# Reading a nanobody interface on elongation factor 1-beta

The surface this nanobody covers is a patch of strands and neighbouring loops on elongation factor 1-beta from a Candidatus Bathyarchaeota archaeon. It mixes aromatic and aliphatic side chains with polar and charged ones. All structures and outcomes here are computed predictions, and none comes from an assay.

Target: MRILGGICMGRVMATIRVFPSTTEEDLNLLVESIDAKLPSEARLYTYRREPIAFGIEALILEVIVPEETMGEVLDRVEEAIRSVEGVSEVEVILTRRV

Starting nanobody: QVQLVESGGGLVQTGDSLRLSCAASGRIDSIKVMGWFRQAPGKERELVAAITWSEDITYYADFAKGRFTISRDNAKNMLYLRMSSLKPEDTAVYYCAARSTVLVNGIAYSTTYWGQGTQVTVSS

Predicted structure:
């Protein structure tokens, strides 16, 4: 049952790919910087590394956001991640209810 | 199935600029990343710069930042490396590389193709 304004407290897991600016980026420090800038409605659940090529790795983040405000919150999440020094690009790969 | 041919190397002086070119041919539609590597005598081959083909995201080794620029011309299937403020320690054979990825029955297979290399020598 859904009541006005998303009173149902569903959660969404967003899978986000982050491309670092350098080949030698300390990805653990980058994650710490990202986590510090996430909006209060978002929570970093976990992360992993994704090989690209030539020893270059991207970050894959799993971020939990409220379903009701997912669109607005994810826009703020992307903006926050892009603001971190050491981030070149951000893309949301997929979302799923959790 | 991807062929890469470098050009533009030569002998230059400290502080000079030089532009390397790499012509790609063959199955270039499968290329996901291209890059420049270098190998000095007695050292291992090391990444200089790379560019992701569809996202156009660039990566640079620390020694290259602020001095080297990787770029590409998709219409001509060319990869470039513009090198400025050259130093004697930049002396090396420079190689063009392409990482190709193809799907076979839903499984990704990747191969790296290399050019023949072009010598860059920077005198003091």
């Amino acid at each position: 049952m859904r009541i006005l304004g998303g009173i149902c407290m569903g959660r969404v897991m967003a899978t986000i790919r982050v491309f670092p600016s350098t080949t030698e980026e300390d990805l653990n420090l980058l994650v710490e910087s990202i986590d510090a800038k996430l909006p209060s409605e978002a929570r970093l659940y976990t992360y992993r590394r994704e090989p690209i090529a030539f020893g270059i790795e991207a970050l894959i983040l799993e971020v939990i956001v409220p379903e009701e405000t997912m669109g607005e919150v994810l826009d703020r999440v992307e903006e926050a991640i892009r603001s971190v020094e050491g981030v070149s690009e951000v893309e949301v790969i997929l979302t799923r209810r959790v | 199935q991807v062929q890469l041919v470098e050009s533009g190397g030569g002998l230059v002086q400290t502080g000079d600029s030089l532009r390397l070119s790499c012509a790609a041919s063959g199955r270039i539609d499968s290329i996901k990343v291209m890059g420049w590597f270098r190998q000095a005598p007695g050292k291992e081959r090391e990444l200089v710069a790379a560019i992701t083909w569809s996202e156009d995201i660039t990566y640079y080794a620390d020694f290259a930042k602020g001095r080297f620029t990787i770029s590409r011309d998709n219409a001509k299937n060319m990869l470039y490396l513009r090198m400025s403020s050259l130093k004697p320690e930049d002396t090396a054979v420079y190689y063009c590389a392409a990482r190709s990825t193809v799907l076979v029955n839903g499984i990704a297979y990747s191969t790296t193709y290399w050019g023949q290399g072009t010598q860059v020598t920077v005198s003091s």

Numbering is sequential along each chain, without an antibody scheme. The target's strands contribute Arg17, Phe19, Pro20, Ile52, Ala53, Ile56, Ser88, Glu89 and Glu91, while its loops supply Ser21 through Glu24 and Phe54. Mutations are always in the binder, and each variant is compared with the reference, the best design so far. The starting nanobody, our first reference, has no reliably predicted pose.

## 1. V33K + G35D

Should V33K + G35D be made, recognition of the target is predicted to deteriorate. The pair puts charges in place of a small hydrophobic side chain and a glycine in CDR1. Neither design docks convincingly, so contacts cannot explain the difference.

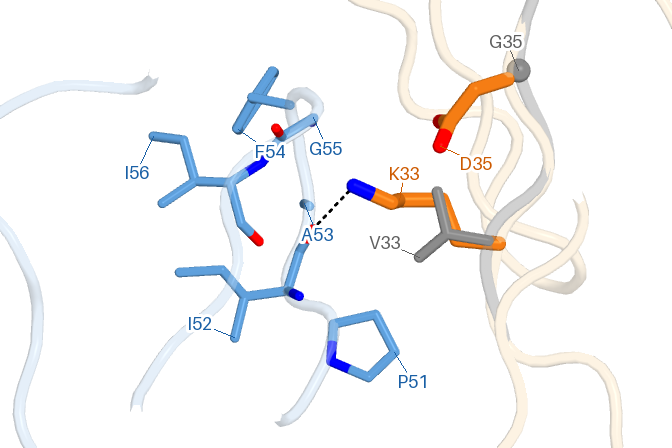
V33K + G35D near target Pro51 through Ile56, with the old binder laid onto the new pose, old side chains in gray, new ones in orange and target residues in blue. The close-ups each come from a single predicted structure, whose polar contacts are dashed; the description keeps to bonds found in a majority of the models.

## 2. V33W + I57S

V33W + I57S probably gives a worse binder. It adds a bulky ring to CDR1 and removes a hydrophobic side chain from CDR2. The pose remains uncertain, leaving no contacts to interpret.

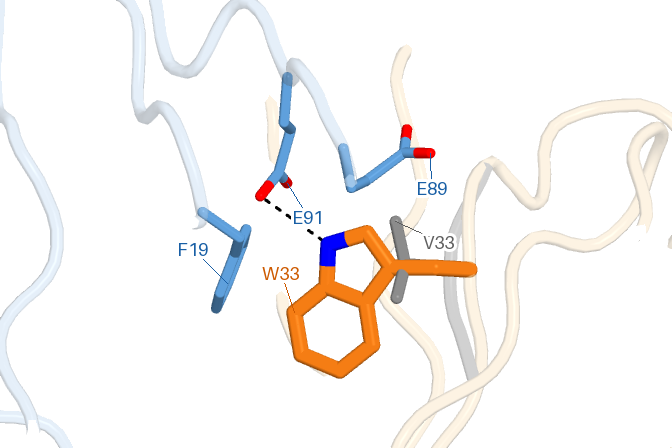
V33W with target Phe19, Glu89 and Glu91, the old binder laid onto the new pose.

## 3. V33M + Y59A

With V33M + Y59A, the binder's predicted hold is looser. Methionine lengthens the CDR1 side chain, and alanine strips a ring from CDR2. Again no dependable pose shows why, and the starting sequence remains the reference.

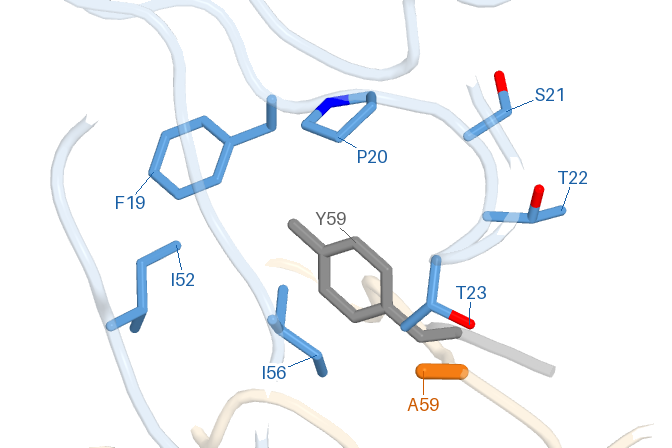
Y59A with target Phe19 through Thr23, Ile52 and Ile56.

## 4. K32Y + E55F

K32Y + E55F may make the binder more potent than the reference, according to the prediction. A credible pose now appears. In CDR1, binder Tyr32 rests against target Arg17 and Glu50 and hydrogen-bonds to the backbone of target Pro51. In CDR2, binder Phe55 lies against target Phe19, Glu89 and Glu91.

Rings offer broad surfaces for packing, including against the carbon stems of charged side chains. That plausibly helps here, though neither mutation can take the credit alone. Both are carried forward.

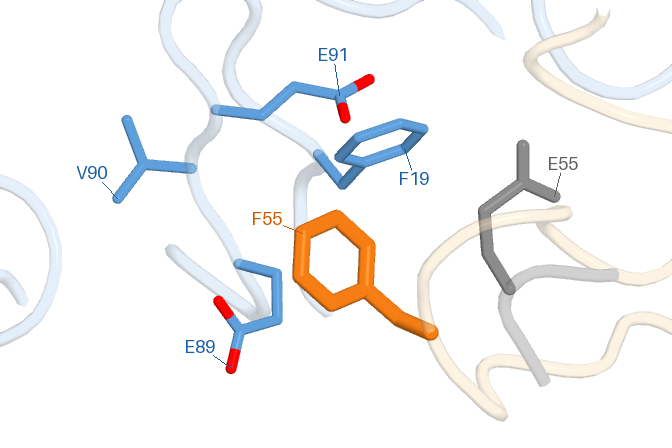
E55F with target Phe19, Glu89, Val90 and Glu91.

## 5. I57F + R99K + T101L

For predicted binding, I57F + R99K + T101L is strongly detrimental. In the reference, binder Ile57 contacts target Phe19, Ser88 and Glu89. In CDR3, binder Arg99 leans on target Pro51 and Ile52, and binder Thr101 hydrogen-bonds to target Arg17.

The variant no longer docks reliably. Leucine cannot make threonine's side-chain hydrogen bond, and phenylalanine may crowd the isoleucine's place, but these effects cannot be separated.

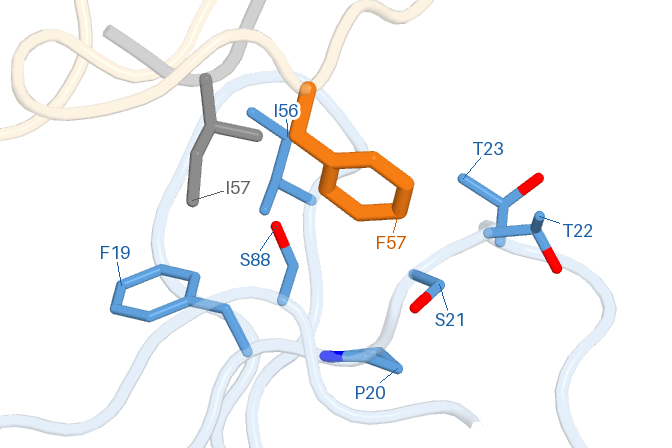
I57F with target Phe19 through Thr23, Ile56 and Ser88.

## 6. T52I + R99F + V104S

Should T52I + R99F + V104S be made, recognition is expected to improve greatly. Binder Ile52 keeps the threonine's contact with target Phe19, now with a wholly nonpolar side chain. Binder Phe99 sits on target Ala53 and Phe54, whereas the arginine met Pro51 and Ile52. Binder position 104 has no lasting contact before or after.

The pose shifts. Binder Val33 reaches target Ala53 and Phe54, and binder Tyr59 reaches target Ser21, while binder Tyr32 gives up its earlier partners. Better burial of the target's two phenylalanines is a reasonable explanation. All three mutations join the reference.

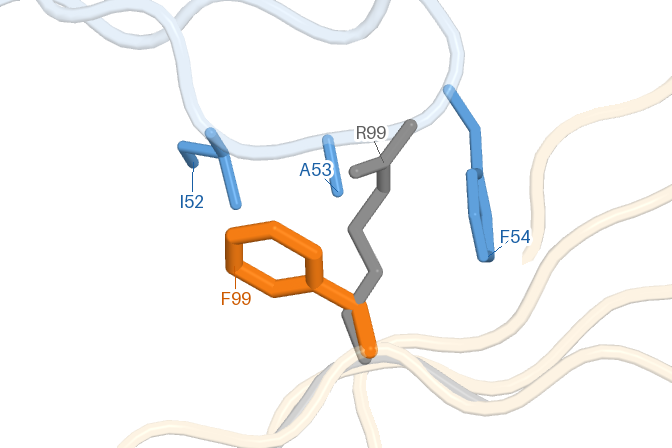
R99F with target Ile52, Ala53 and Phe54, the old binder laid onto the new pose.

## 7. V33Y + I52V + Y59N

V33Y + I52V + Y59N is probably a much worse binder, and its pose becomes uncertain. It enlarges binder Val33, which fits against target Ala53 and Phe54, and shortens binder Ile52 over target Phe19. It also removes binder Tyr59, which hydrogen-bonds to the backbone of target Pro20 and covers target Ser21, Thr22, Thr23 and Ile56. Any of these disturbances could contribute.

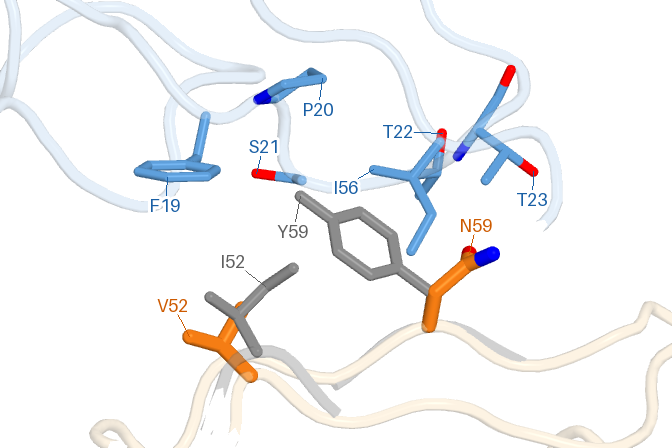
Y59N + I52V with target Phe19 through Thr23 and Ile56, the variant laid onto the earlier design's pose.

## 8. F55E + Y59L

With F55E + Y59L, the predicted hold is neither appreciably tighter nor looser. Binder Glu55 loses the ring's packing and brings a negative charge near target Glu91. Binder Leu59 touches only target Pro20, without the tyrosine's hydrogen bond. Binder Thr112 also leaves target Phe54.

Meanwhile, binder framework residue Leu47 gains target Thr23, Phe54 and Ile56, which may compensate. Evidently neither ring is indispensable in every setting. The reference stays.

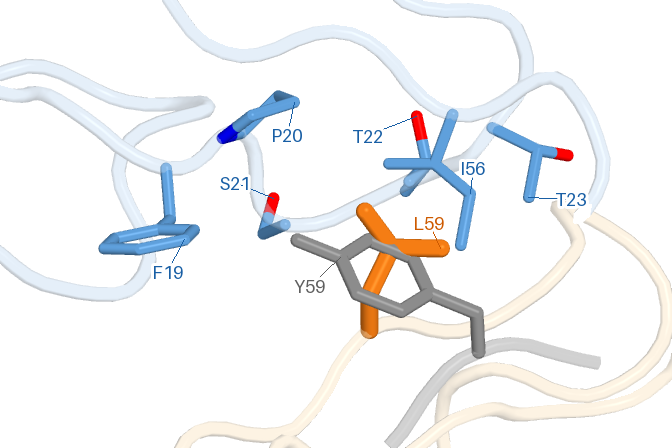
Y59L with target Phe19 through Thr23 and Ile56.

## 9. Y32F + Y59W + T112V

Y32F + Y59W + T112V may leave the binder far less potent, as modelled. Binder Phe32 retains the tyrosine's contact with target Ile52, and binder Val112 retains the threonine's with target Phe54. Binder Trp59 preserves the backbone hydrogen bond but trades target Ser21 and Thr22 for Phe19, Pro20 and Ile52.

Binder Leu47 gains target Ile56, while binder Phe55 loses target Glu89 and Glu91. The larger ring may unsettle CDR2, although the contacts do not clearly explain so large a drop.

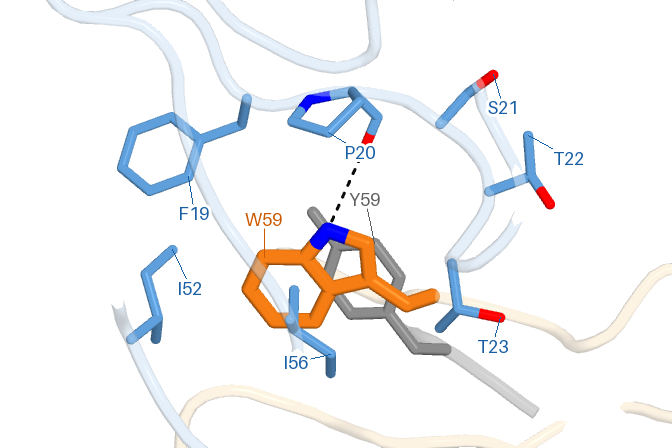
Y59W with target Phe19 through Thr23, Ile52 and Ile56.

## 10. Y32R + V33T + T58S

Y32R + V33T + T58S is predicted to be highly detrimental to binding. Binder Arg32 loses the tyrosine's packing on target Ile52. Binder Thr33 still meets target Ala53 and Phe54 but brings a hydroxyl to this nonpolar spot, and binder Ser58 loses a faint contact with target Ser21.

Binder Leu47 and Ala50 replace Thr112 against target Phe54, and the two chains' Ile52 residues meet. These gains seem insufficient to offset a more polar CDR1.

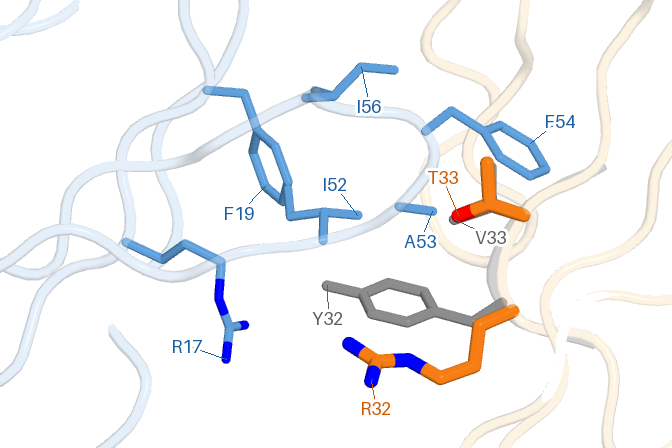
V33T + Y32R with target Arg17, Phe19, Ile52, Ala53, Phe54 and Ile56.

## 11. G35Y + I52L + T112L

Should G35Y + I52L + T112L be made, predicted recognition deteriorates sharply. No trustworthy pose survives. In the reference, binder Gly35 grazes target Phe54 and binder Thr112 rests against it, so enlarging both may fill the space that ring needs. I52L also alters the branching over target Phe19.

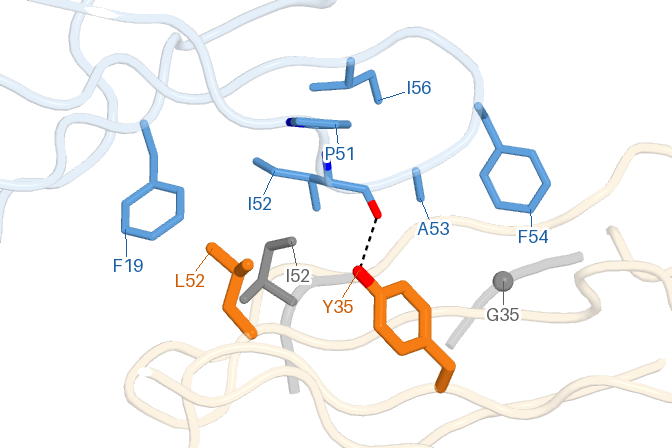
I52L + G35Y with target Phe19, Pro51 through Phe54, and Ile56.

## 12. S54K + L103V

S54K + L103V probably makes a better binder. Binder Ser54 has no persistent partner, whereas the longer, positively charged Lys54 forms a salt bridge with target Glu91. Binder position 103, in CDR3, makes no stable contact in either form. The salt bridge is the likelier cause, though it is not tested alone. Both mutations enter the reference.

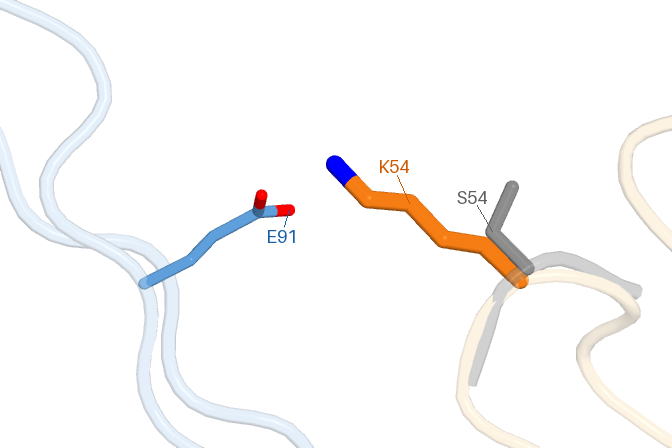
S54K with target Glu91.

## 13. M34Y + Y59I

With M34Y + Y59I, the computed hold is much looser. Binder position 34 only brushes target Phe54 either way. Binder Ile59 keeps target Thr22, Thr23 and Ile56 but loses Pro20, Ser21 and the backbone hydrogen bond.

Binder Phe55 also leaves target Phe19 and Glu89, and binder Ile57 leaves target Ser88. In exchange, binder Leu47 gains target Phe54 and Ile56, and the binder's Thr58 backbone hydrogen-bonds to target Ser88. Since variant 8 tolerates losing Tyr59, this wider rearrangement or M34Y may matter too.

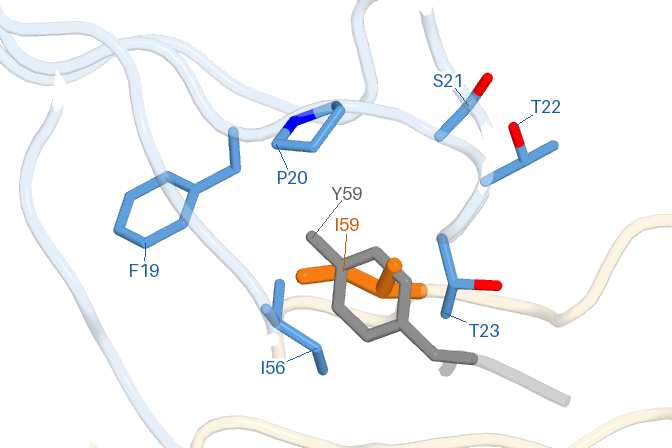
Y59I with target Phe19 through Thr23 and Ile56.

## 14. Y32N + M34Y + A98E

Y32N + M34Y + A98E may render the binder far less potent, the prediction suggests. Binder Asn32 loses the tyrosine's contact with target Ile52, and binder Tyr59 slips off target Pro20. Binder positions 34 and 98 remain at the fringe of target Phe54. In nanobodies these two side chains often support the fold or its loops, so added bulk and charge could do harm that the contacts do not reveal.

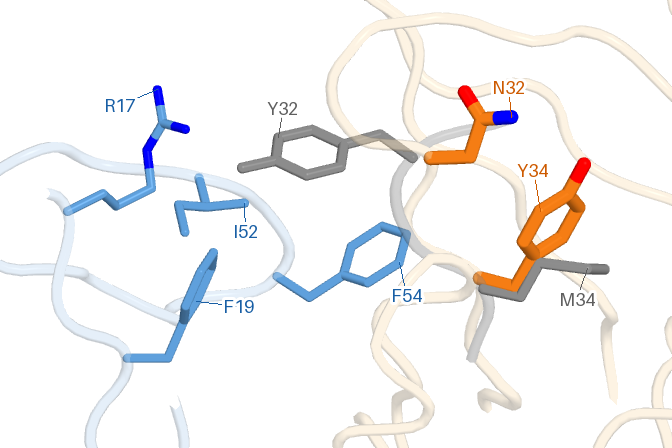
Y32N + M34Y with target Arg17, Phe19, Ile52 and Phe54.

## 15. F55M + A98I

For modelled binding, F55M + A98I is very detrimental. Binder Met55 retains target Phe19 and Glu89 but loses Glu91. Binder Ile98, like the alanine, scarcely meets target Phe54, and binder Thr112 loses its contact with that ring. These modest changes do not account well for the drop, and bulk at position 98 may disturb CDR3.

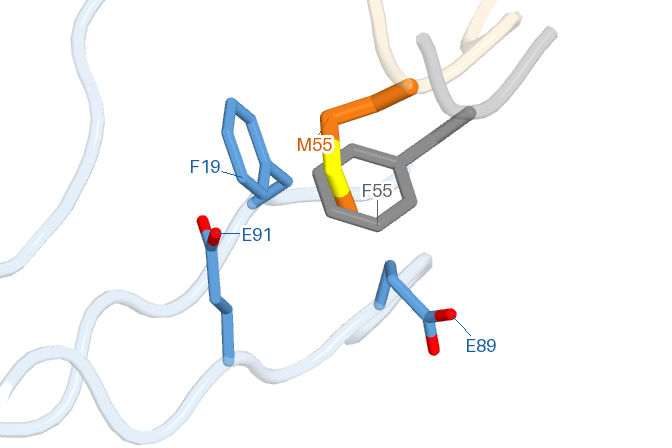
F55M with target Phe19, Glu89 and Glu91.

## 16. A50D + F55P

Should A50D + F55P be made, recognition is expected to deteriorate greatly. Binder Ala50 lightly touches target Phe54 and Ile56, and aspartate presses a charge against the former. Binder Pro55 abandons the phenylalanine's partners for target Ser21.

The pose shifts. Binder Tyr32 gains target Phe19, Ile56 and a hydrogen bond to the Pro20 backbone. However, binder Ile52 and Ile57 leave target Phe19, and binder Val33 leaves target Ala53. A poorly solvated charge and a constrained CDR2 backbone are both plausible costs.

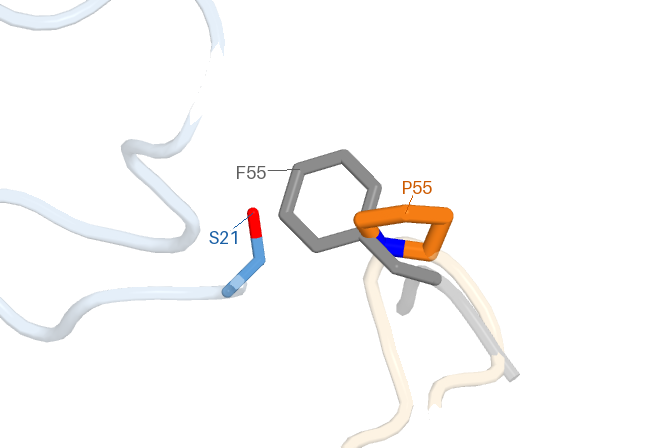
F55P with target Ser21, the old binder laid onto the new pose.

## 17. I57K + F99Y

I57K + F99Y is probably a far worse binder. Binder Lys57 keeps target Ser88 and gains packing and a backbone hydrogen bond at target Ser21, but loses Phe19 and Glu89. Binder Tyr99 keeps target Ala53 and Phe54 while losing Ile52, and binder Tyr59 loses target Pro20 and Ser21. A new hydrogen bond apparently does not repay the lost packing.

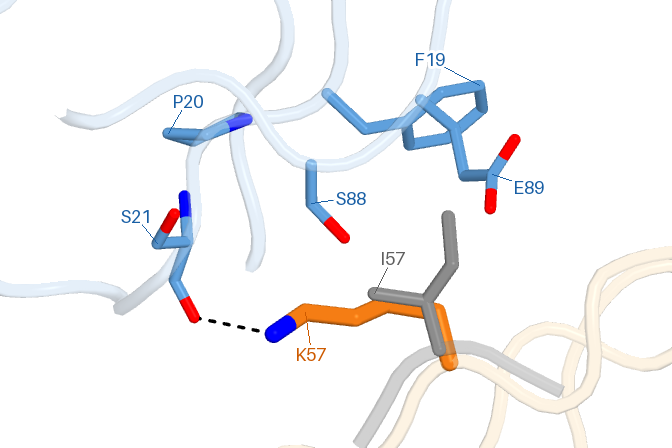
I57K with target Phe19, Pro20, Ser21, Ser88 and Glu89.

## 18. T58H + V102T + A108E

With T58H + V102T + A108E, the predicted hold is tighter. Binder His58 only skims target Ser21, as the threonine does, and binder positions 102 and 108 have no regular contact before or after. Binder Tyr59 even loses its packing on target Pro20, though it keeps the hydrogen bond. The contacts do not explain the gain. All three mutations are kept.

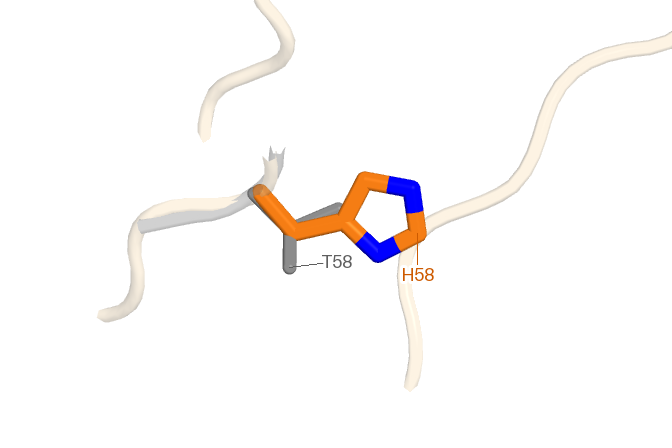
T58H, with no target residue close enough to be drawn.

## The final design

Variant 18 is the best overall, with a confidently modelled interface and far better predicted binding than the start. It carries K32Y + T52I + S54K + E55F + T58H + R99F + V102T + L103V + V104S + A108E.

Final nanobody: QVQLVESGGGLVQTGDSLRLSCAASGRIDSIYVMGWFRQAPGKERELVAAIIWKFDIHYYADFAKGRFTISRDNAKNMLYLRMSSLKPEDTAVYYCAAFSTTVSNGIEYSTTYWGQGTQVTVSS

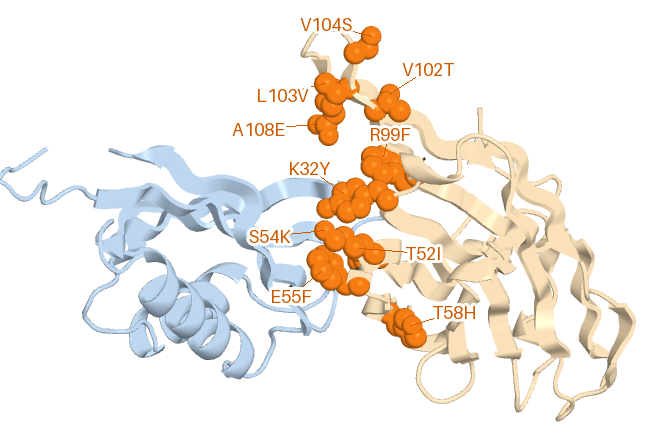
The whole final complex, with the target in pale blue, the binder in pale orange and side chains that differ from the start as orange spheres.

## What this target wants from a binder

The predictions favor hydrophobic cover for two target rings. Target Phe19 is met by binder Ile52, Phe55 and Ile57. Target Phe54 is surrounded by binder Val33, Phe37, Ala97, Phe99 and Thr112, a mix of rings and compact side chains. Next to it, target Ile52 takes aromatic packing from binder Tyr32 and Phe99.

At the edges, the predictions favor matched polar groups. Binder Tyr59 covers the target's Ser21 to Thr23 loop and hydrogen-bonds to the Pro20 backbone. Binder Lys54 pairs with target Glu91, and framework Lys65 with target Glu24, although binder Asp62 places a like charge nearby.

The predictions disfavor variants that add bulk at binder positions 33 to 35 or 98, put charge at 50 or 57, or replace the ring at 32 with a polar side chain. Because mutations come in groups, these are tendencies rather than single-residue rules. The safest course they suggest is to preserve the packing around both target phenylalanines and complement the acidic rim.